# An antibody Fv against a UPF0223 family protein

The binder covers a mostly helical surface of a UPF0223 family protein from Lapidilactobacillus, where hydrophobic side chains lie among polar ones. All structures and outcomes here are computed predictions, and none comes from an experiment.

Target sequence: MEHNYSYPLDPDWSTAEILLVMHLYNLVEVAYEHQVNVAEFRNVWHEYTYFYPAKMDQRRLDHEFNAVSGYSIYRVQQAVQKAAPNQKTITMK

Starting Fv: VH: EVKLEESGGGLVQPGGSMKLSCAASGFPFEYTVMDWVRQSPEKGLEWVAEIGTKYNDYATNYAESVKGRFTISRDDSRSVVYLQMNNLKPEDTGIYYCTGIYMVYWGQGTTLTVSS VL: DIVLTQSPASLAVSLGQRATISCRASESINGSIFTYLNWFQQKAGQPPKFLIYAASRLASGVPARFSGSGSGTDFSLIIHPVEEDDTAVYFCQQSNIGPTTFGGGTKLEIK

Predicted complex (target, then binder):
């Protein structure tokens, strides 16, 4: 599955925030198209919620990413939360 | 304000050992993968080692040129990352930087010289 | 490991003119969403500073006279107009395939 969408990155974010969100987008895509590493996603999720603690900001980003990609950040996070303790990867349907 | 401050460099003879430290503040250190990168005139910038977080059991990776000789470690309660360097060689000479958050943040570097 | 070859090794440019720095990768480094080809600026006595990410996007606080372009194996950093503060060594860096690797650097001097 190929796409050339311009994913939403706010130029007012710091470079650290931008690169973190780029990593999160990549992991969400990988979760839908291949399989994502659970430990890596959990790590990035904690960094993400540190920089964006407000649920409204998280919902806005999820909505904007979904509009471009068709993928949901939130649904991947739910799947990771439900992963068995020894489960190393997740694939979204 | 993010700060990274390396220390512990100096002059050491071939075959010797040295331990570098990097004190960190101003970012979520315990959730951040940390790296060491070195710089020399001969090889330029060269990634040396990385250490993960509690979520991957502090998994480490090393450049082939330092495997078996260097050990990266971290102390999350003190927000410090370390690089233990053993069996040092002249080609290990350079400025050693610690970096964080996708190499956005760099310390000022600490200089290691391996020479007779 | 991906080898990044920069050219030229050094460059002298008159104030106000255009500087063009090339970075060639030994294999294509396109990612699925982003191309993880970055540019760093290093001034004498300082650590590298993030300049360009994703081949063409400016890091926070970087003036618009810097630009990046390219895809696959061929990438460029352009500085126009060149200012005295731009005296530095410039490195490309990839973090897409295997261990992170850096180009050999390009020294920019202002005439």
């Amino acid at each position: 599955m190929e796409h050339n969408y311009s994913y939403p990155l706010d130029p007012d974010w710091s470079t650290a925030e931008i690169l973190l969100v780029m990593h999160l987008y990549n992991l969400v895509e990988v979760a839908y198209e291949h399989q994502v590493n659970v430990a890596e996603f959990r790590n990035v999720w904690h960094e993400y919620t540190y920089f964006y603690p407000a649920k409204m900001d998280q919902r806005r980003l999820d909505h904007e990413f979904n509009a471009v990609s068709g993928y949901s950040i939130y649904r991947v996070q739910q799947a990771v939360q439900k992963a068995a303790p020894n489960q190393k990867t997740i694939t979204m349907k | 304000e993010v700060k990274l401050e390396e220390s512990g460099g100096g002059l050491v003879q071939p075959g010797g050992s040295m331990k570098l430290s990097c004190a960190a503040s101003g970012f979520p250190f315990e959730y951040t993968v940390m790296d060491w990168v070195r710089q020399s005139p001969e090889k330029g910038l060269e990634w040396v080692a990385e250490i993960g977080t509690k979520y991957n059991d502090y998994a480490t990776n090393y450049a082939e040129s330092v495997k078996g000789r260097f050990t990266i470690s971290r102390d999350d309660s003190r927000s410090v990352v370390y690089l233990q360097m053993n069996n040092l060689k002249p080609e290990d000479t350079g400025i050693y930087y610690c970096t964080g958050i996708y190499m956005v943040y760099w310390g000022q570097g600490t200089t290691l010289t391996v020479s007779s | 490991d991906i080898v990044l070859t920069q050219s030229p090794a050094s460059l002298a440019v008159s104030l106000g003119q255009r500087a063009t720095i090339s970075c060639r990768a030994s294999e294509s480094i396109n990612g699925s969403i982003f191309t993880y080809l970055n540019w760093f600026q290093q001034k004498a006595g300082q650590p590298p500073k993030f300049l360009i990410y994703a081949a063409s996007r400016l890091a926070s606080g970087v003036p618009a006279r810097f630009s990046g372009s390219g895809s696959g194996t061929d990438f460029s950093l352009i500085i126009h107009p060149v200012e005295e503060d731009d005296t530095a060594v410039y490195f490309c860096q990839q973090s897409n395939i295997g261990p992170t690797t850096f180009g050999g650097g390009t020294k920019l001097e202002i005439k």

Binder residues carry H: for the heavy chain or L: for the light, and target residues have no prefix. Numbering is sequential along each chain, not by an antibody scheme. Each candidate is built on and compared with the reference, the best design so far.

## The heavy-chain loops and CDR-L1

What happens on changing H:Tyr102 to Lys? This CDR-H3 tyrosine lies against Leu19, Leu20 and His23 and hydrogen-bonds to His23 and Glu47.

Result: The candidate is predicted to bind worse. Lysine keeps the leucine contacts and the His23 bond, but loses the His23 packing and the Glu47 bond. A flexible chain probably fills this space less well than a ring.

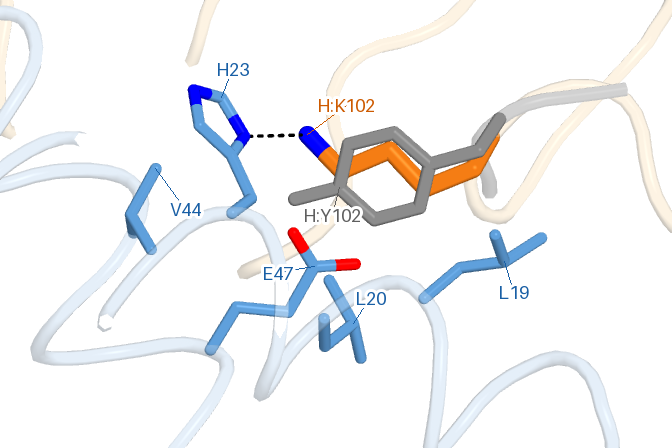
H:Tyr102 to Lys near Leu19, His23 and Glu47, with the old side chain gray, the new one orange and target residues blue. Each close-up shows one of several predicted models, with close polar atoms joined by dashes; some don't hold up in repeat predictions, and the text doesn't count them.

What about H:Tyr55 to Ser with L:Phe34 to Tyr? The tyrosine touches Arg42, Asn43 and His46, bonding to the histidine. The phenylalanine contacts Tyr7, Leu9, Met22 and Tyr25.

Result: The score is about level, so the reference stays. Serine meets Ala39 and bonds to Asn43, while L:Tyr34 keeps Tyr7 and Met22 and bonds to the Tyr7 backbone. New hydrogen bonds may offset lost packing.

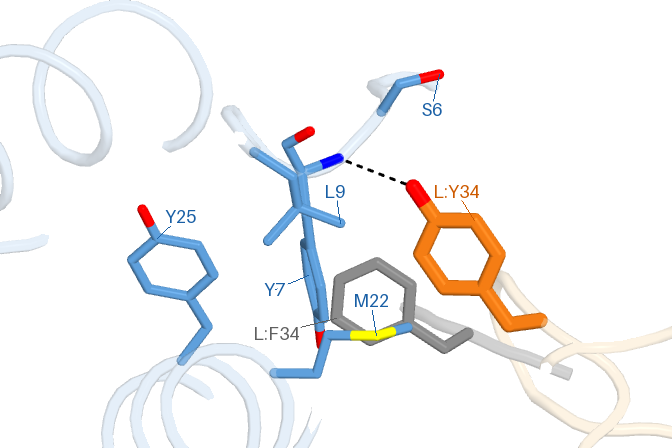
L:Phe34 to Tyr beside Tyr7, Leu9, Met22 and Tyr25.

How does H:Pro28 to Ile fare? This CDR-H1 proline rests on Tyr50 and Phe51.

Result: It is computed to be strongly unfavorable. Isoleucine retains only Tyr50, and nearby H:Thr32 loses its bond to Glu47. Proline's rigid ring may both suit the aromatic pair and shape the loop.

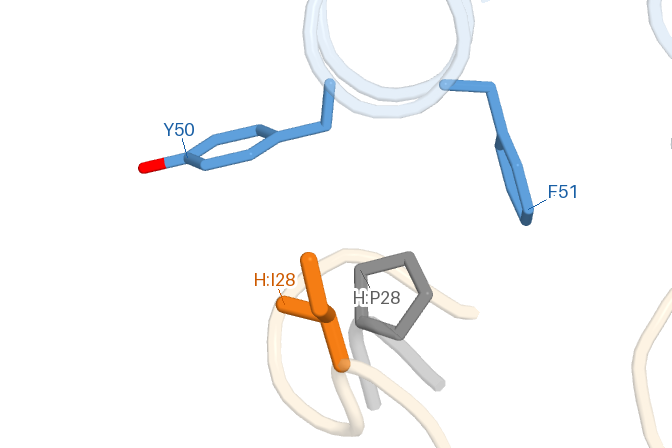
H:Pro28 to Ile beside Tyr50 and Phe51.

## CDR-H3 and the loops around it

What does H:Val104 to Leu do? The valine, in CDR-H3, contacts Thr15 and Ala16.

Result: The candidate is predicted to bind better and becomes the reference. Leucine keeps these contacts and also reaches Leu19. The added hydrophobic packing plausibly outweighs the loss of the H:Thr32 and H:Tyr55 hydrogen bonds.

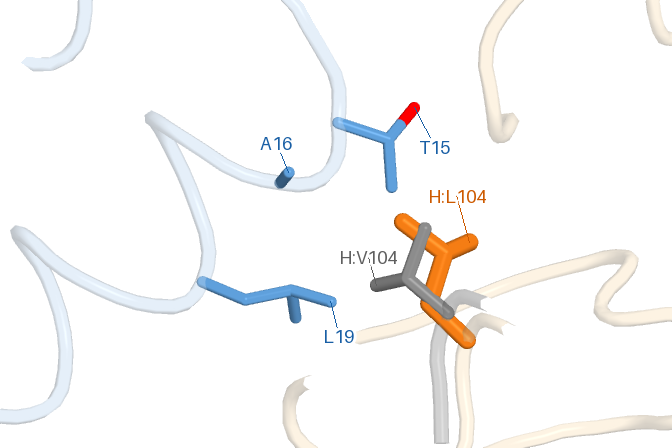
H:Val104 to Leu beside Thr15, Ala16 and Leu19.

What follows from H:Val33 to Thr with L:Tyr36 to Val? The valine only grazes Asn43, while the tyrosine packs against Met22 and bonds to its backbone.

Result: Far superior by the score, this pair is carried into the new reference. Threonine, similar to valine in size, adds a hydroxyl that bonds to Asn43. L:Val36 merely brushes Asn26, but the L:Ile33 backbone now bonds to that residue, and H:Tyr102 regains its Glu47 bond. The smaller side chain may let CDR-L1 settle, though neither change can be credited alone.

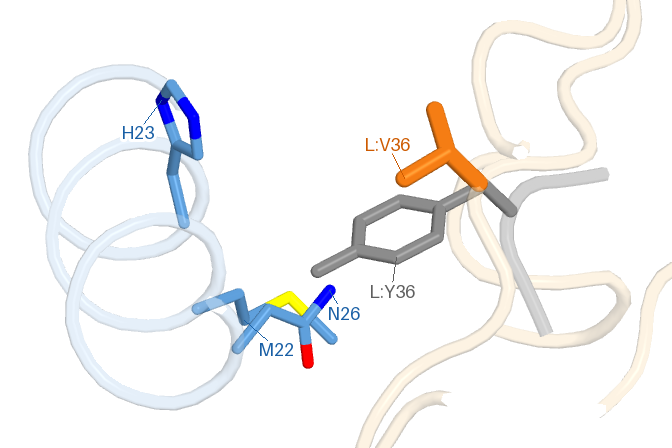
L:Tyr36 to Val near Met22, His23 and Asn26.

What if the change is H:Thr53 to Arg? This CDR-H2 threonine sits against Asn43 and hydrogen-bonds to it.

Result: By the model, the candidate is much less likely to bind, and no reliable pose emerges. Arginine may be too long for this close contact, and its charge may sit badly near Arg42.

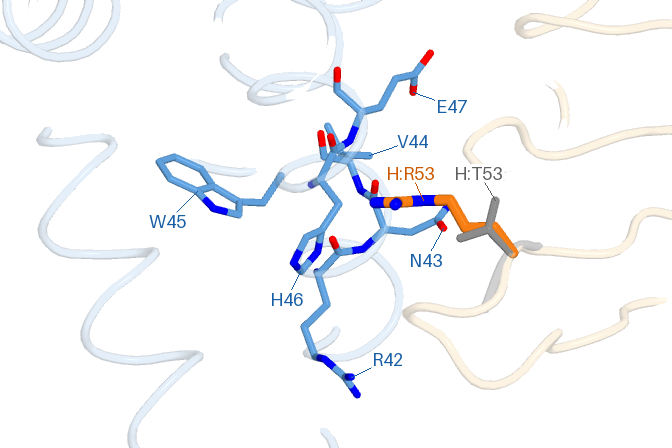
H:Thr53 to Arg, laid onto the reference pose near Arg42, Asn43 and His46.

How do H:Leu104 to Phe and L:Gly31 to Ala fare together? The leucine covers Thr15, Ala16 and Leu19, and the glycine hardly reaches Glu29.

Result: The pair is computed to be very unfavorable. Phenylalanine keeps only Thr15, alanine makes no stable contact, and H:Tyr102 and L:Ile33 lose bonds to Glu47 and Glu29, respectively. The ring may be too bulky, CDR-L1 may need glycine's flexibility, or both.

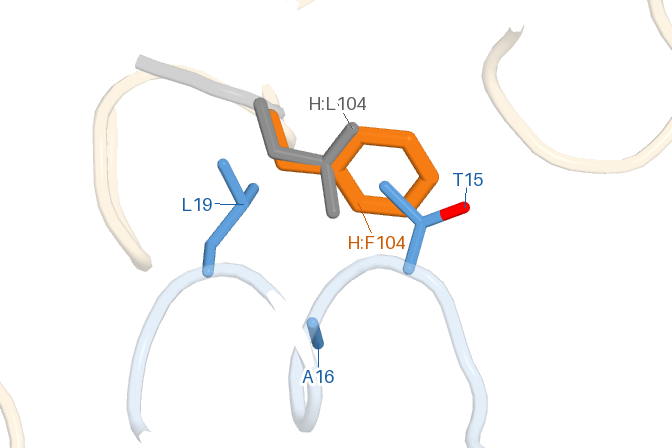
H:Leu104 to Phe beside Thr15, Ala16 and Leu19.

What comes of H:Tyr102 to His? The tyrosine spans Leu19, Leu20 and His23, with bonds to His23 and Glu47.

Result: Predicted binding is worse. Histidine touches Leu19 and His23 but loses Leu20 and the hydrogen bonds. A ring alone seems insufficient without tyrosine's length and hydroxyl.

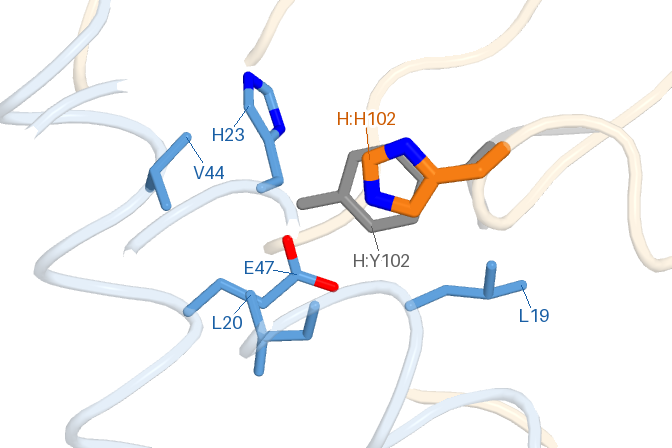
H:Tyr102 to His near Leu19, Leu20, His23 and Glu47.

## Along the light chain's side of the interface

What is the effect of L:Ser32 to Pro? In the reference, this CDR-L1 serine only skims Asn26 and Glu29.

Result: Predicted binding is essentially unchanged, and serine stays. Proline packs against Asn26, Glu29 and Val30, but L:Ile33 loses its backbone bond to Glu29, perhaps cancelling the gain.

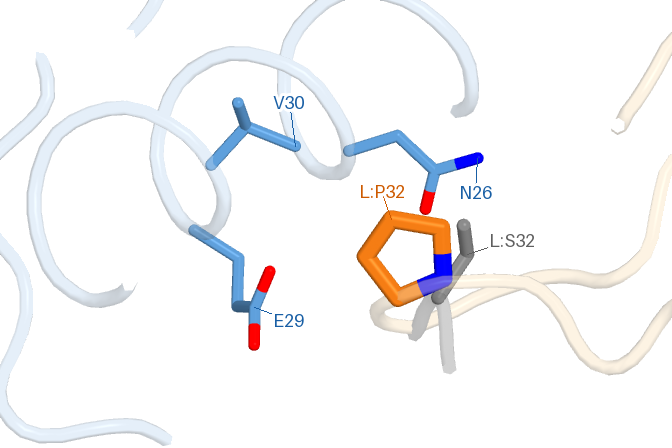
L:Ser32 to Pro beside Asn26, Glu29 and Val30.

What about H:Tyr102 to Asn with L:Phe34 to Tyr? The tyrosine links Leu19 and Leu20 with His23 and Glu47. The phenylalanine lies among Tyr7, Leu9, Met22 and Tyr25, its backbone bonded to Asn26.

Result: The candidate is far inferior by the score, with no trustworthy pose. Short, polar asparagine is the likelier cause, since other replacements of H:Tyr102 are unfavorable and L:Tyr34 is tolerated in an earlier pair. This candidate cannot separate the two.

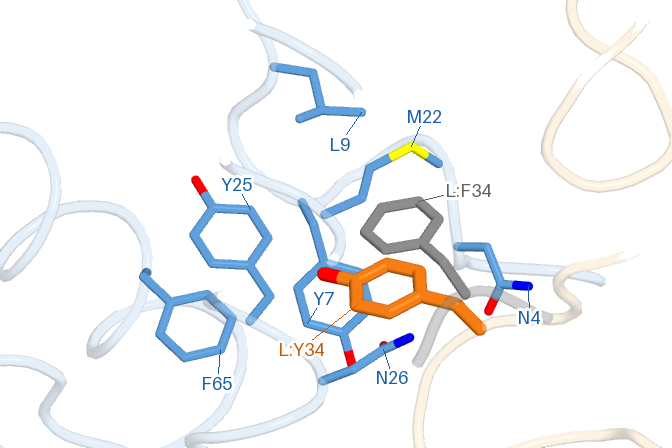
L:Phe34 to Tyr, laid onto the reference pose near Tyr7, Leu9, Met22 and Tyr25.

How does L:Arg57 to Tyr compare? This CDR-L2 arginine makes only glancing contact with Asn4, Leu9 and Met22.

Result: The model finds little difference, so arginine is kept. Tyrosine packs against Met22, but this position seems too peripheral for that to matter much.

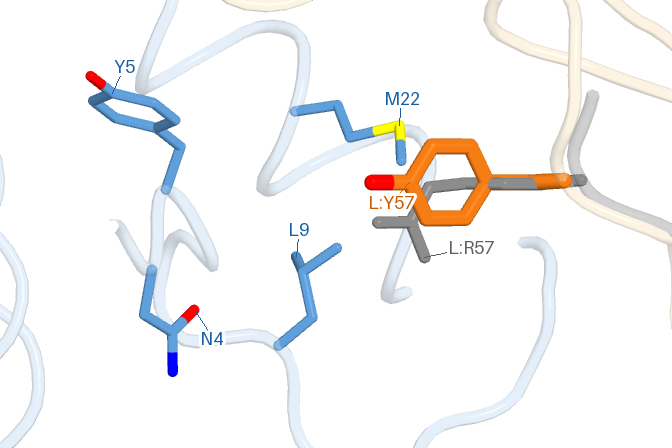
L:Arg57 to Tyr near Asn4, Leu9 and Met22.

What happens with L:Ile33 to Phe and L:Phe34 to Ile? The isoleucine touches Tyr7, Tyr25, Glu29 and Phe65, and the phenylalanine touches Tyr7, Leu9, Met22 and Tyr25. Both backbones bond to Asn26, and isoleucine's also to Glu29.

Result: The swap is computed to be unfavorable. L:Phe33 lies against Glu29, Val30, Glu33 and His34, L:Ile34 meets only Tyr7 and Asn26, and the backbone bonds disappear. The composition is unchanged, so the placement of each shape appears to matter.

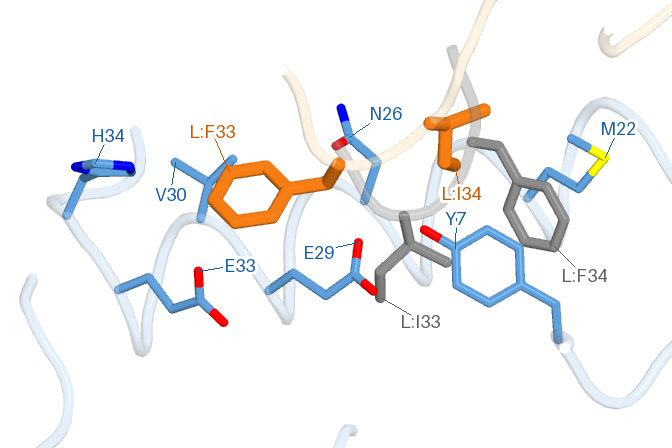
L:Ile33 to Phe and L:Phe34 to Ile near Tyr7, Met22, Asn26 and Glu29.

## The Leu19 patch and CDR-H2

What does H:Leu104 to Arg do? The leucine nestles against Thr15, Ala16 and Leu19.

Result: The candidate is predicted to bind much worse, and the model cannot place it with confidence. Burying a long, charged side chain against this largely nonpolar patch is probably costly.

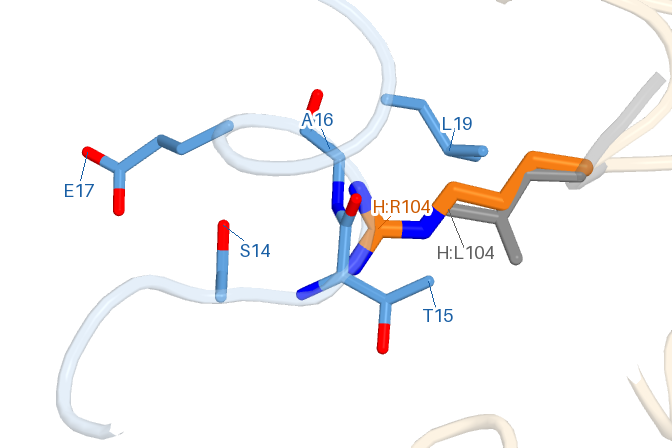
H:Leu104 to Arg, laid onto the reference pose near Thr15, Ala16 and Leu19.

What follows from L:Tyr53 to Ser with L:Ala54 to Ile? The framework tyrosine covers Thr15, Ile18, Leu19 and Met22, and the alanine touches Met22.

Result: Binding becomes far less likely, by the model. Serine scarcely reaches Ile18 and Leu19, while isoleucine still meets Met22. The pose shifts, and H:Leu104 leaves Leu19. Loss of the broad ring could explain this, as could crowding by isoleucine.

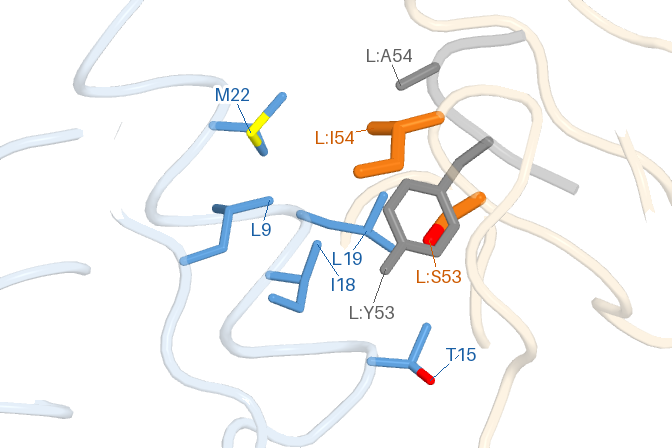
L:Tyr53 to Ser and L:Ala54 to Ile beside Thr15, Ile18, Leu19 and Met22.

How does H:Tyr55 to Leu fare? In the reference, the tyrosine rests on His46.

Result: This candidate is inferior by the score. Leucine touches Asn43 and His46, but H:Thr33 loses its bond to Asn43. Since serine is tolerated here in an earlier pair, a wholly nonpolar group beside Asn43 may be the trouble, more than the missing ring.

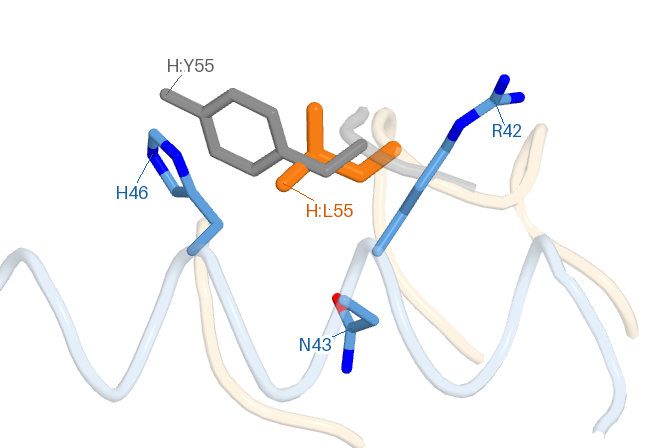
H:Tyr55 to Leu near Arg42, Asn43 and His46.

## The interface as a whole

The best design carries H:Val104 to Leu, H:Val33 to Thr and L:Tyr36 to Val. It is predicted to bind far better than the start, with a confidently modelled interface.

Final Fv: VH: EVKLEESGGGLVQPGGSMKLSCAASGFPFEYTTMDWVRQSPEKGLEWVAEIGTKYNDYATNYAESVKGRFTISRDDSRSVVYLQMNNLKPEDTGIYYCTGIYMLYWGQGTTLTVSS VL: DIVLTQSPASLAVSLGQRATISCRASESINGSIFTVLNWFQQKAGQPPKFLIYAASRLASGVPARFSGSGSGTDFSLIIHPVEEDDTAVYFCQQSNIGPTTFGGGTKLEIK

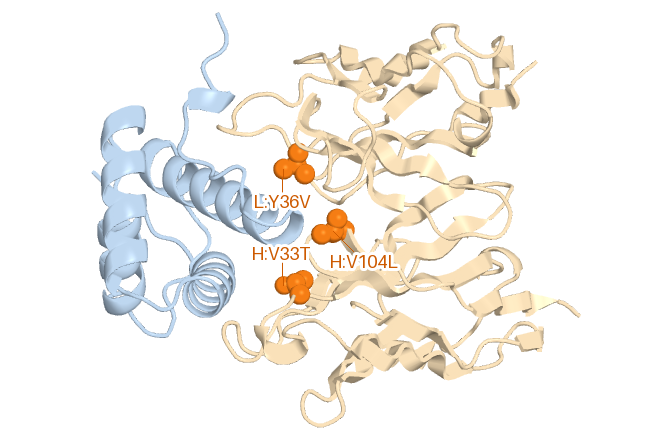
The final complex, with the target pale blue, the binder pale orange and side chains that differ from the start as orange spheres.

On the patch from Thr15 to Met22, the predictions favor well-fitted nonpolar surfaces: leucine at H:104 and the ring of L:Tyr53 beside a small L:Ala54. H:Tyr102 joins that patch to His23 and Glu47, apparently needing both ring and hydroxyl. Asn43 suits small hydrogen-bonding partners at H:33 and H:53, while Tyr50 and Phe51 suit H:Pro28. Around Tyr7 and Tyr25, the model prefers L:Ile33 followed by an aromatic residue, with valine at L:36 in the best combination. L:32 and L:57 tolerate the changes tried.

The predictions argue against arginine at H:53 or H:104, leucine at H:55, replacing H:Pro28 or H:Tyr102, and exchanging L:Ile33 with L:Phe34.